# Substitutions in a helical minibinder against profilin

Target, profilin: MSWQSYIDQSLLGTGQVAKAAIHGMDGSAWATSKGFKVTSDQVLKIVNAFNTGTLAEFYTSGMYIGTETTESGTEQEIKYKFIKQNGKAFYVKEGDTGACIFKTNTCLIIAVYEDGMQAGNCNDVVEKLGEYLLECNF

Starting binder, 64 residues: MSERDRILERFNRLMRRLAREEREAAAAGDAERQEEIFEKVARAMREWFRENRELRERERRKKQ

In silico complex, binder last:
Amino acid sequence: MSWQSYIDQSLLGTGQVAKAAIHGMDGSAWATSKGFKVTSDQVLKIVNAFNTGTLAEFYTSGMYIGTETTESGTEQEIKYKFIKQNGKAFYVKEGDTGACIFKTNTCLIIAVYEDGMQAGNCNDVVEKLGEYLLECNF
Amino acid sequence: MSERDRILERFNRLMRRLAREEREAAAAGDAERQEEIFEKVARAMREWFRENRELRERERRKKQ
């Protein structure tokens, strides 16, 4: 019922996703997994790219998703290489980790896989949930 | 039709039915029904991954 339940049970609960968040088109977080912080600025850049079809910046400069705290206590954004768009989804990678971002009519589903997980399985989970939400008129 | 295609088709039909039921429950304000549908969605996704893992494992064993 709640958006957090989709994170916990339909994304993390599959065992194919390490971190996940759902954000509205205005950048605001609707739900997120523990410790995963995707900023509104990061989300708004992704929304703009979906809406305009303008991907050049992502190919040249990468896509930033989430933050981490450095040893010095400073927060840094996590940079991913942009791989491609396929329909309503963006796919990105950084080493053995990566992410899938799916756009519905009202929100973005953002999921990160890590070591021991396969990109394709993460992508499948996100895409199936996203398609379900679209069928629900979200 | 392959076994993989049958598994996917069955899953897609189930998910489309659950989406219709969710829209109807939301329109009716039936929160208990929405919770039931949510649990069915979560279970369906886990079962789909389980079936695909088993299929890949059988295919891998036939290639040794």

The site on profilin spans an N-terminal helix (including Ser5, Tyr6, Gln9 and Thr14), a C-terminal helix (including Asp124, Val125, Lys128, Leu129, Tyr132, Glu135 and Cys136) and neighbouring loop residues. The binder's first helix lies against the C-terminal helix, while its second reaches both. All structures and changes in binding are computed from modelled interfaces, and none is measured.

Each variant is made from the running best, initially the starting design, and compared with it. Substituted residues always belong to the binder.

## Glutamate 22 to lysine

Glu22, in the first helix, packs against the target's Cys136. With lysine here, the variant is a poorer predicted binder and is set aside. Lys22 touches the same cysteine, so the contacts do not explain the loss.

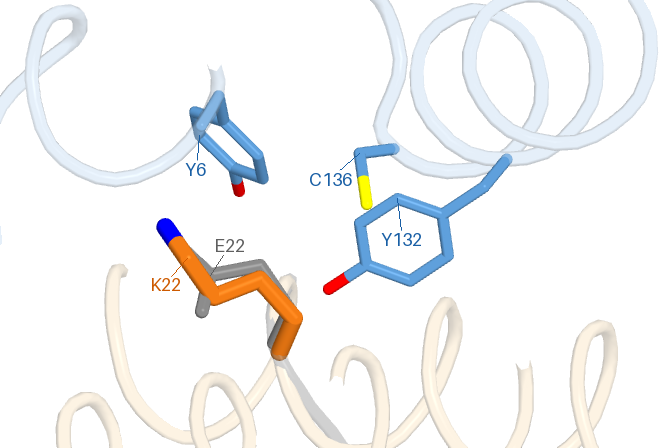
Glutamate 22 to lysine near Tyr6, Tyr132 and Cys136, with the old side chain gray, the new one orange and target residues blue. In every panel, a dashed line is a polar contact in that particular model; the discussion ignores those that don't recur across predictions.

## Phenylalanine 38 to methionine

Phe38, in the second helix, rests on the target's Ser5, Tyr6 and Gln9. Methionine is predicted to stabilize the complex greatly, and this variant becomes the running best. Met38 keeps Ser5 and Tyr6, leaves Gln9 and reaches Met1 and Ser2. A flexible hydrophobic chain probably follows profilin's N-terminus more closely than a rigid ring can.

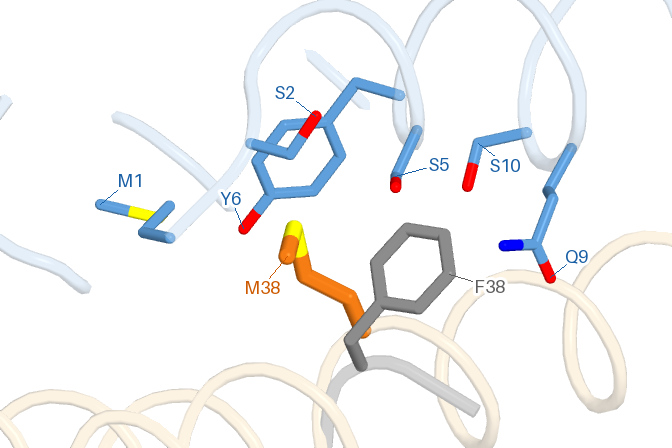
Phenylalanine 38 to methionine beside the target's Met1, Ser2, Ser5, Tyr6 and Gln9.

## Isoleucine 37 to phenylalanine and phenylalanine 49 to histidine

In the second helix, Ile37 grazes the target's Tyr132, and Phe49 packs against its Gln16, Asn121 and Val125. The pair is predicted to destabilize the complex severely and is discarded. The binder can no longer be placed with confidence. Added bulk at 37 or added polarity at 49 could be responsible, but the two cannot be separated.

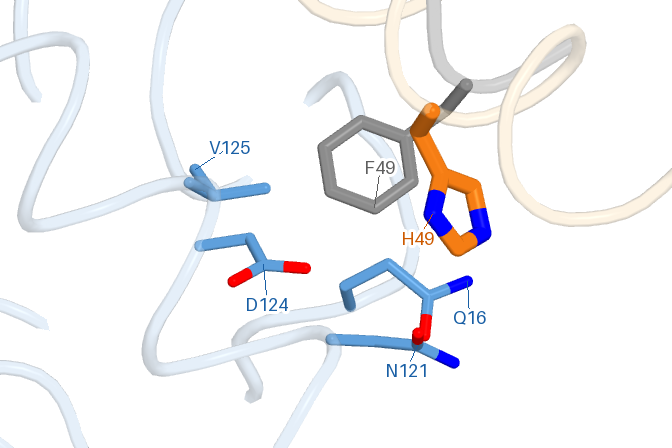
Phenylalanine 49 to histidine with the target's Gln16, Asn121, Asp124 and Val125.

## Phenylalanine 11 to tryptophan

Phe11, in the first helix, lies against the target's Lys128. The tryptophan variant is a much poorer predicted binder and is dropped. Trp11 still meets Lys128. The larger ring may fit badly, although the contacts alone do not account for so large a loss.

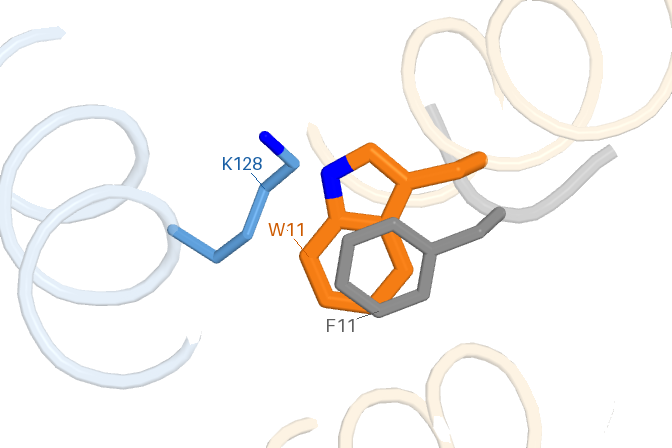
Phenylalanine 11 to tryptophan next to the target's Lys128.

## Leucine 18 to glutamine

Leu18, in the first helix, only brushes the target's Tyr132. Glutamine is predicted to destabilize the complex and is not kept. Gln18 stays marginal, while the binder's Phe49 gains contact with Asp124 and its Met45 loses Lys128. Leucine may support the packing between the binder's helices in a way that a polar amide cannot.

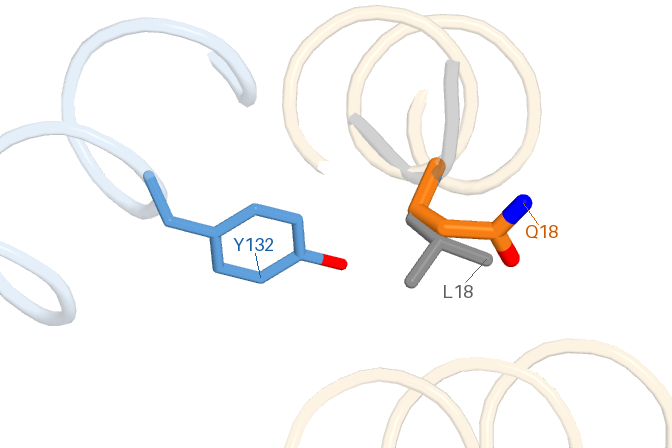
Leucine 18 to glutamine near the target's Tyr132.

## Arginine 23 to glutamine and glutamate 39 to isoleucine

Arg23, in the first helix, hydrogen-bonds to the backbone of the target's Glu135 and packs on Cys136. Glu39, in the second, skims Gln9. Together the substitutions give a poorer predicted binder, so neither is retained. Gln23 preserves both interactions and adds a hydrogen bond to Asn137, and Ile39 remains peripheral. The binder's Met45 loses Lys128, which may outweigh the new bond, but neither substitution can be singled out.

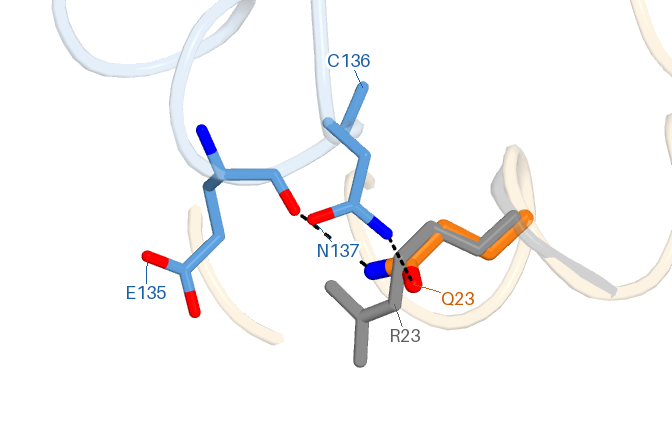
Arginine 23 to glutamine with the target's Glu135, Cys136 and Asn137.

## Arginine 46 to valine and tryptophan 48 to tyrosine

In the second helix, Arg46 lightly touches the target's Gln9, Gly13 and Thr14, and Trp48 packs on its Asp124 and Lys128. The combination is predicted to stabilize the complex and becomes the running best. Val46 grazes only Gly13 and Thr14, and Tyr48 packs only on Lys128. Smaller side chains may let the helix settle more comfortably, though the gain cannot be assigned to either one.

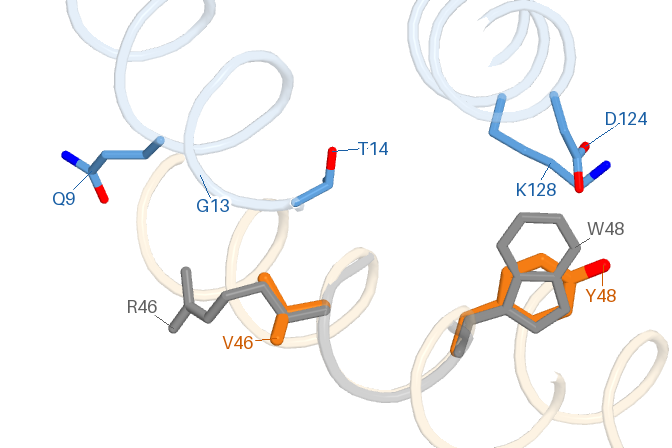
Arginine 46 to valine and tryptophan 48 to tyrosine with the target's Gln9, Gly13, Thr14, Asp124 and Lys128.

## Phenylalanine 49 to valine

In the running best, Phe49 now sits against the target's Asp124 and Val125. Valine yields a better predicted binder and is carried forward. Val49 packs on Thr14 and Gln16 instead, and the binder's Tyr48 gains both packing and a hydrogen bond with Asp124. Removing the ring appears to make room for the tyrosine to reach this carboxylate while keeping position 49 hydrophobic.

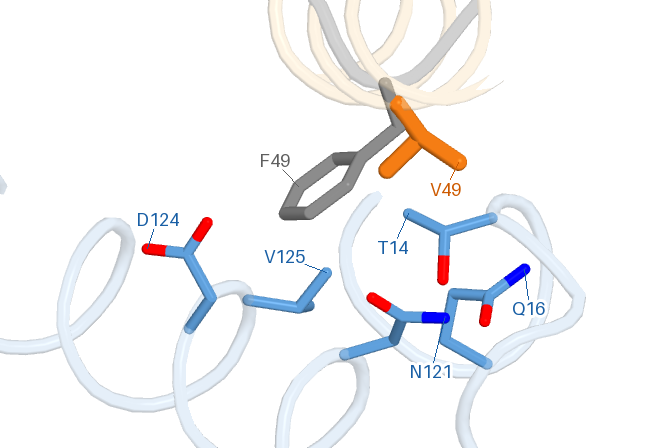
Phenylalanine 49 to valine among the target's Thr14, Gln16, Asn121, Asp124 and Val125.

## Arginine 56 to lysine

Arg56, far along the second helix, has only a glancing contact with the target's Asn121. Lysine leaves predicted binding about the same, and the running best stands. Lys56 keeps the charge and the faint contact. The binder's Met45 loses Leu129 at no evident cost.

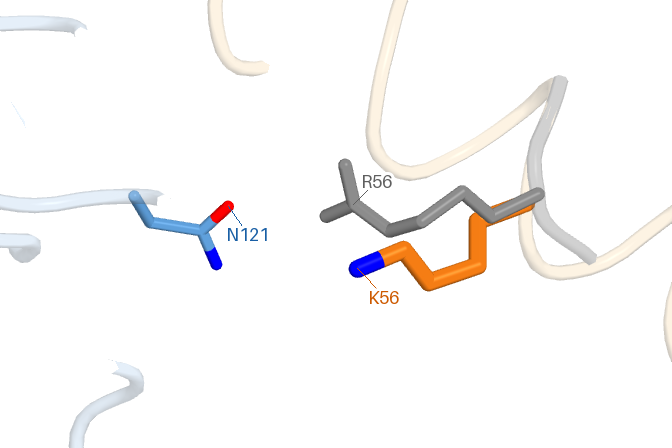
Arginine 56 to lysine near the target's Asn121.

## Phenylalanine 11 to tyrosine

Phe11 still packs against the target's Lys128. Tyrosine is predicted to destabilize the complex, so phenylalanine stays. Tyr11 keeps the contact, but the second helix shifts its packing: Met45 gains Ser10 and loses Lys128, Val46 gains Thr14, and Tyr48 no longer packs on Asp124. Tyrosine and tryptophan both add size and a polar group, suggesting that this position tolerates such additions poorly.

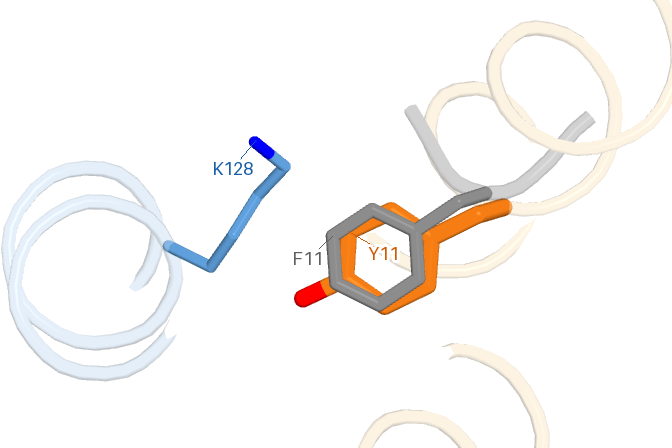
Phenylalanine 11 to tyrosine next to the target's Lys128.

## Alanine 19 to asparagine and glutamate 35 to glutamine

Ala19, in the first helix, packs on the target's Tyr132 and Glu135, while Glu35, in the second, brushes Ser5. This variant is a poorer predicted binder and is set aside. Asn19 keeps its partners and adds a hydrogen bond to the Glu135 backbone, and Gln35 grazes Ser2 and Ser5. Elsewhere, the binder's Val46 gains Thr14 and its Met45 loses Leu129. Asparagine's size and low helix propensity may contribute, but its effect is not isolated.

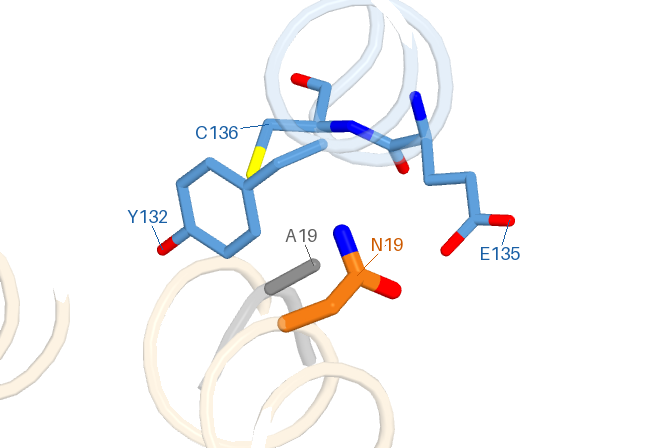
Alanine 19 to asparagine with the target's Tyr132, Glu135 and Cys136.

## Alanine 19 to serine

Here Ala19, which rests on the target's Tyr132 and Glu135, changes alone. Serine is predicted to be about neutral and is not adopted. Ser19 retains the packing and hydrogen-bonds to Glu135, while the binder's Met45 loses Leu129. A small side chain seems to fit, and the new bond may merely replace one to water.

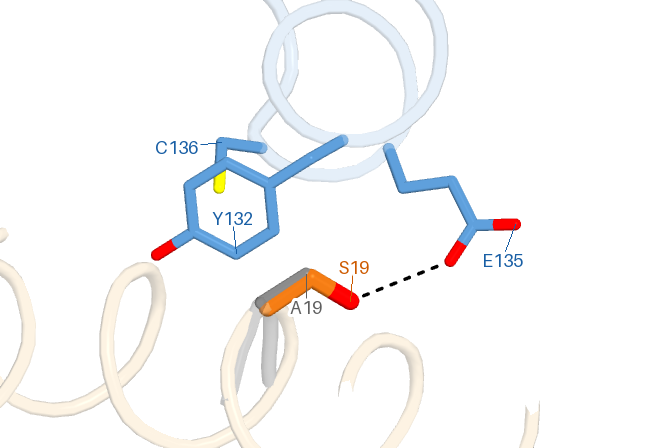
Alanine 19 to serine with the target's Tyr132, Glu135 and Cys136.

## Asparagine 52 to arginine

Asn52, in the second helix, just reaches the target's Asp124. Predicted binding is essentially unchanged with arginine, so asparagine remains. Arg52 forms a salt bridge with Asp124, but the cost of desolvating the charges and ordering a long side chain may cancel the benefit.

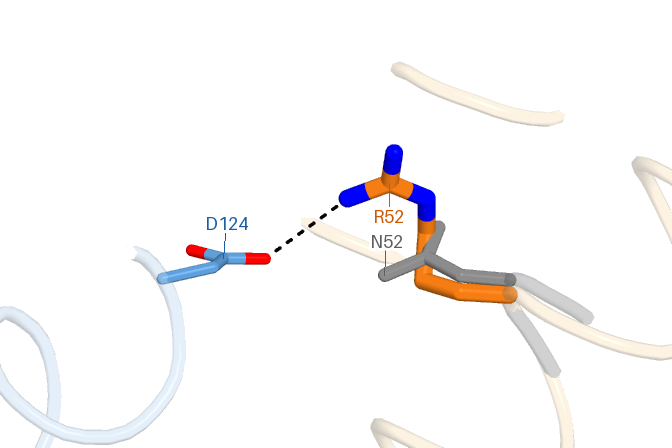
Asparagine 52 to arginine beside the target's Asp124.

## Glutamate 22 to lysine in the current background

Glu22 continues to pack on the target's Cys136. The lysine variant is now neither a better nor a poorer predicted binder, and it is not kept. Lys22 touches Met1 as well as Cys136. That contact might offset the penalty seen in the starting design, but lysine helps in neither background.

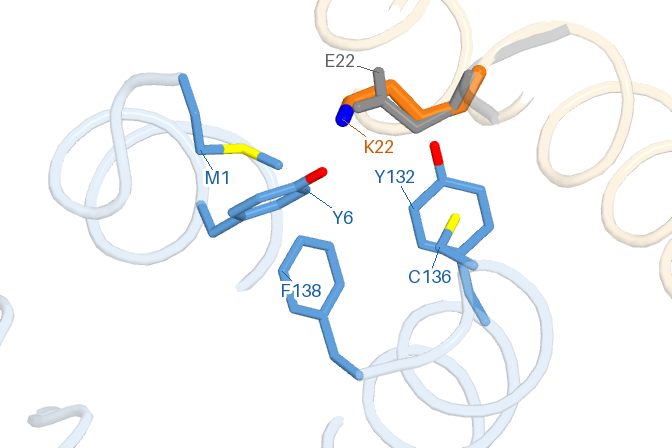
Glutamate 22 to lysine among the target's Met1, Tyr6, Tyr132, Cys136 and Phe138.

## Glutamate 22 to glutamine and arginine 23 to glutamate

Both residues pack on the target's Cys136, and Arg23 also hydrogen-bonds to the Glu135 backbone. The pair makes no clear difference to predicted stability, and the running best is unchanged. Both new residues keep Cys136, Glu23 trades the backbone bond for one to Asn137, and the binder's Val46 gains Thr14. This edge of the interface appears to accept different polar arrangements.

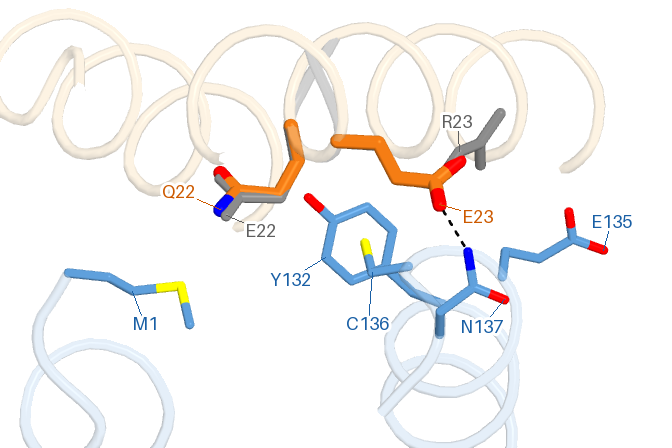
Glutamate 22 to glutamine and arginine 23 to glutamate with the target's Met1, Tyr132, Glu135, Cys136 and Asn137.

## Glutamate 39 to valine

Glu39 makes only light contact with the target's Gln9. The valine variant is a comparable predicted binder and is not taken forward. Val39 is equally marginal, so a hydrophobic side chain here probably finds little surface to bury.

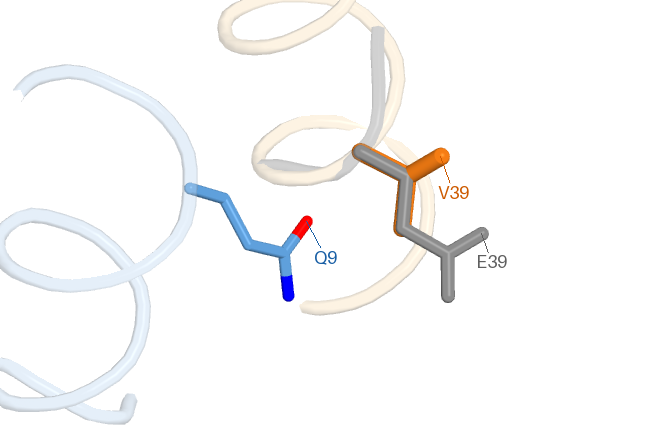
Glutamate 39 to valine near the target's Gln9.

## Glutamate 22 to aspartate and glutamine 34 to glutamate

Glu22 lies on the target's Cys136, and Gln34, early in the second helix, grazes Met1. The substitutions are predicted to leave stability much as it is, and neither is adopted. Asp22 still reaches Cys136, while Glu34 has no consistent target contact. The faint touch on Met1 seems dispensable.

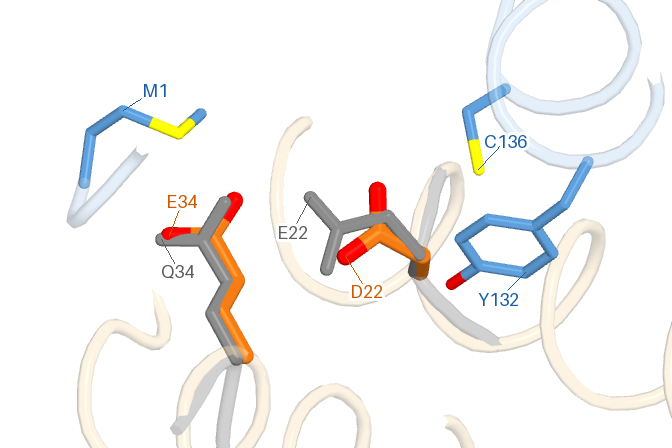
Glutamate 22 to aspartate and glutamine 34 to glutamate with the target's Met1, Tyr132 and Cys136.

## Methionine 45 to arginine

Met45, in the middle of the second helix, packs on the target's Val125, Lys128 and Leu129. Arginine is predicted to destabilize the complex sharply and is discarded. No reliable binding arrangement emerges. The likely cause is a bulky positive group forced into a hydrophobic patch beside the like-charged Lys128.

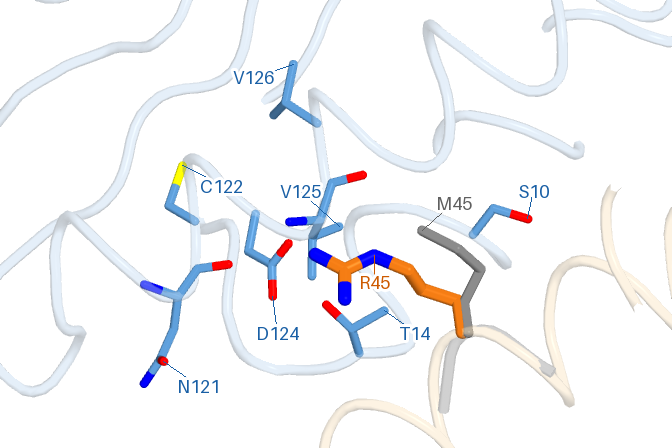
Methionine 45 to arginine, overlaid on the earlier design's pose, with target residues including Ser10, Thr14, Asp124 and Val125.

## Alanine 42 to valine

Ala42, in the second helix, packs against the target's Gln9. Valine makes a poorer predicted binder, so alanine stays. Val42 keeps Gln9, but the binder's Met45 loses Lys128. The branched side chain may push the helix away from its preferred position.

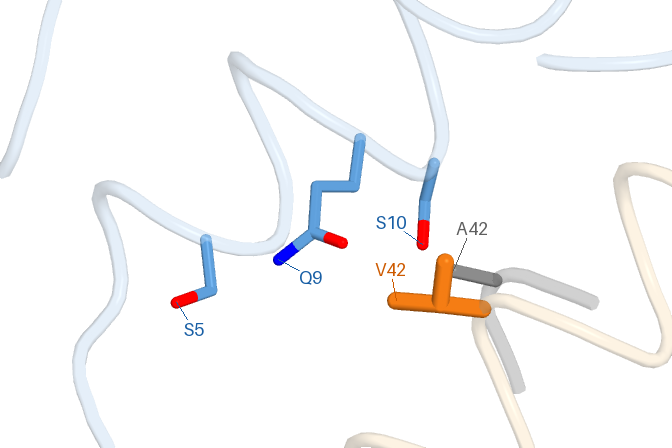
Alanine 42 to valine with the target's Ser5, Gln9 and Ser10.

## The final design

The best design overall carries phenylalanine 38 to methionine, arginine 46 to valine, tryptophan 48 to tyrosine and phenylalanine 49 to valine, all in the second helix. It is a far better predicted binder than the starting design, with a confidently modelled interface.

Final sequence: MSERDRILERFNRLMRRLAREEREAAAAGDAERQEEIMEKVARAMVEYVRENRELRERERRKKQ

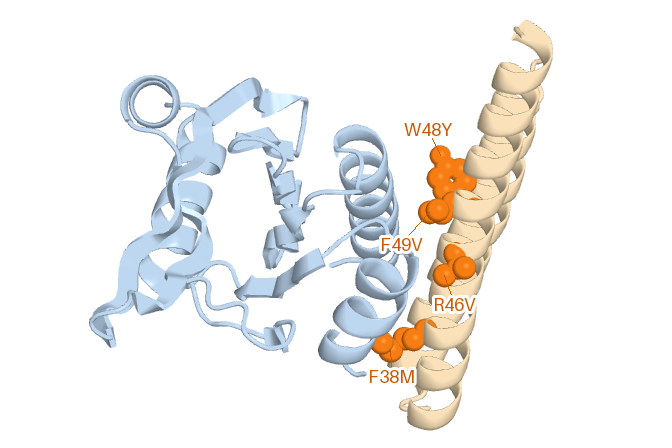
The final complex, with profilin pale blue, the binder pale orange and side chains that differ from the start as orange spheres.

## What profilin wants from a binder

The predictions favor closely fitted hydrophobic side chains along the binder's second helix: flexible Met38 against profilin's N-terminus, small Ala42 at Gln9, and Met45 on Val125, Lys128 and Leu129. Compact Val49 beside Thr14 and Gln16 is favored together with Tyr48, which packs on Lys128 and hydrogen-bonds to Asp124. Val46 is supported only as part of a pair.

In the first helix, they favor phenylalanine at 11 against Lys128, leucine over glutamine at 18, and a small residue at 19. Met15 and Val41 also cover the target's Tyr132 but are untested. Positions 22, 23, 39, 52 and 56 tolerate some variation in the later designs, and added hydrogen bonds or a salt bridge at the edges bring no predicted gain by themselves.

The predictions argue against arginine at 45, larger or more polar rings at 11, and added bulk at 42. They also favor preserving the contact between the binder's Met45 and the target's Lys128, since every variant seen to lose it is a poorer predicted binder.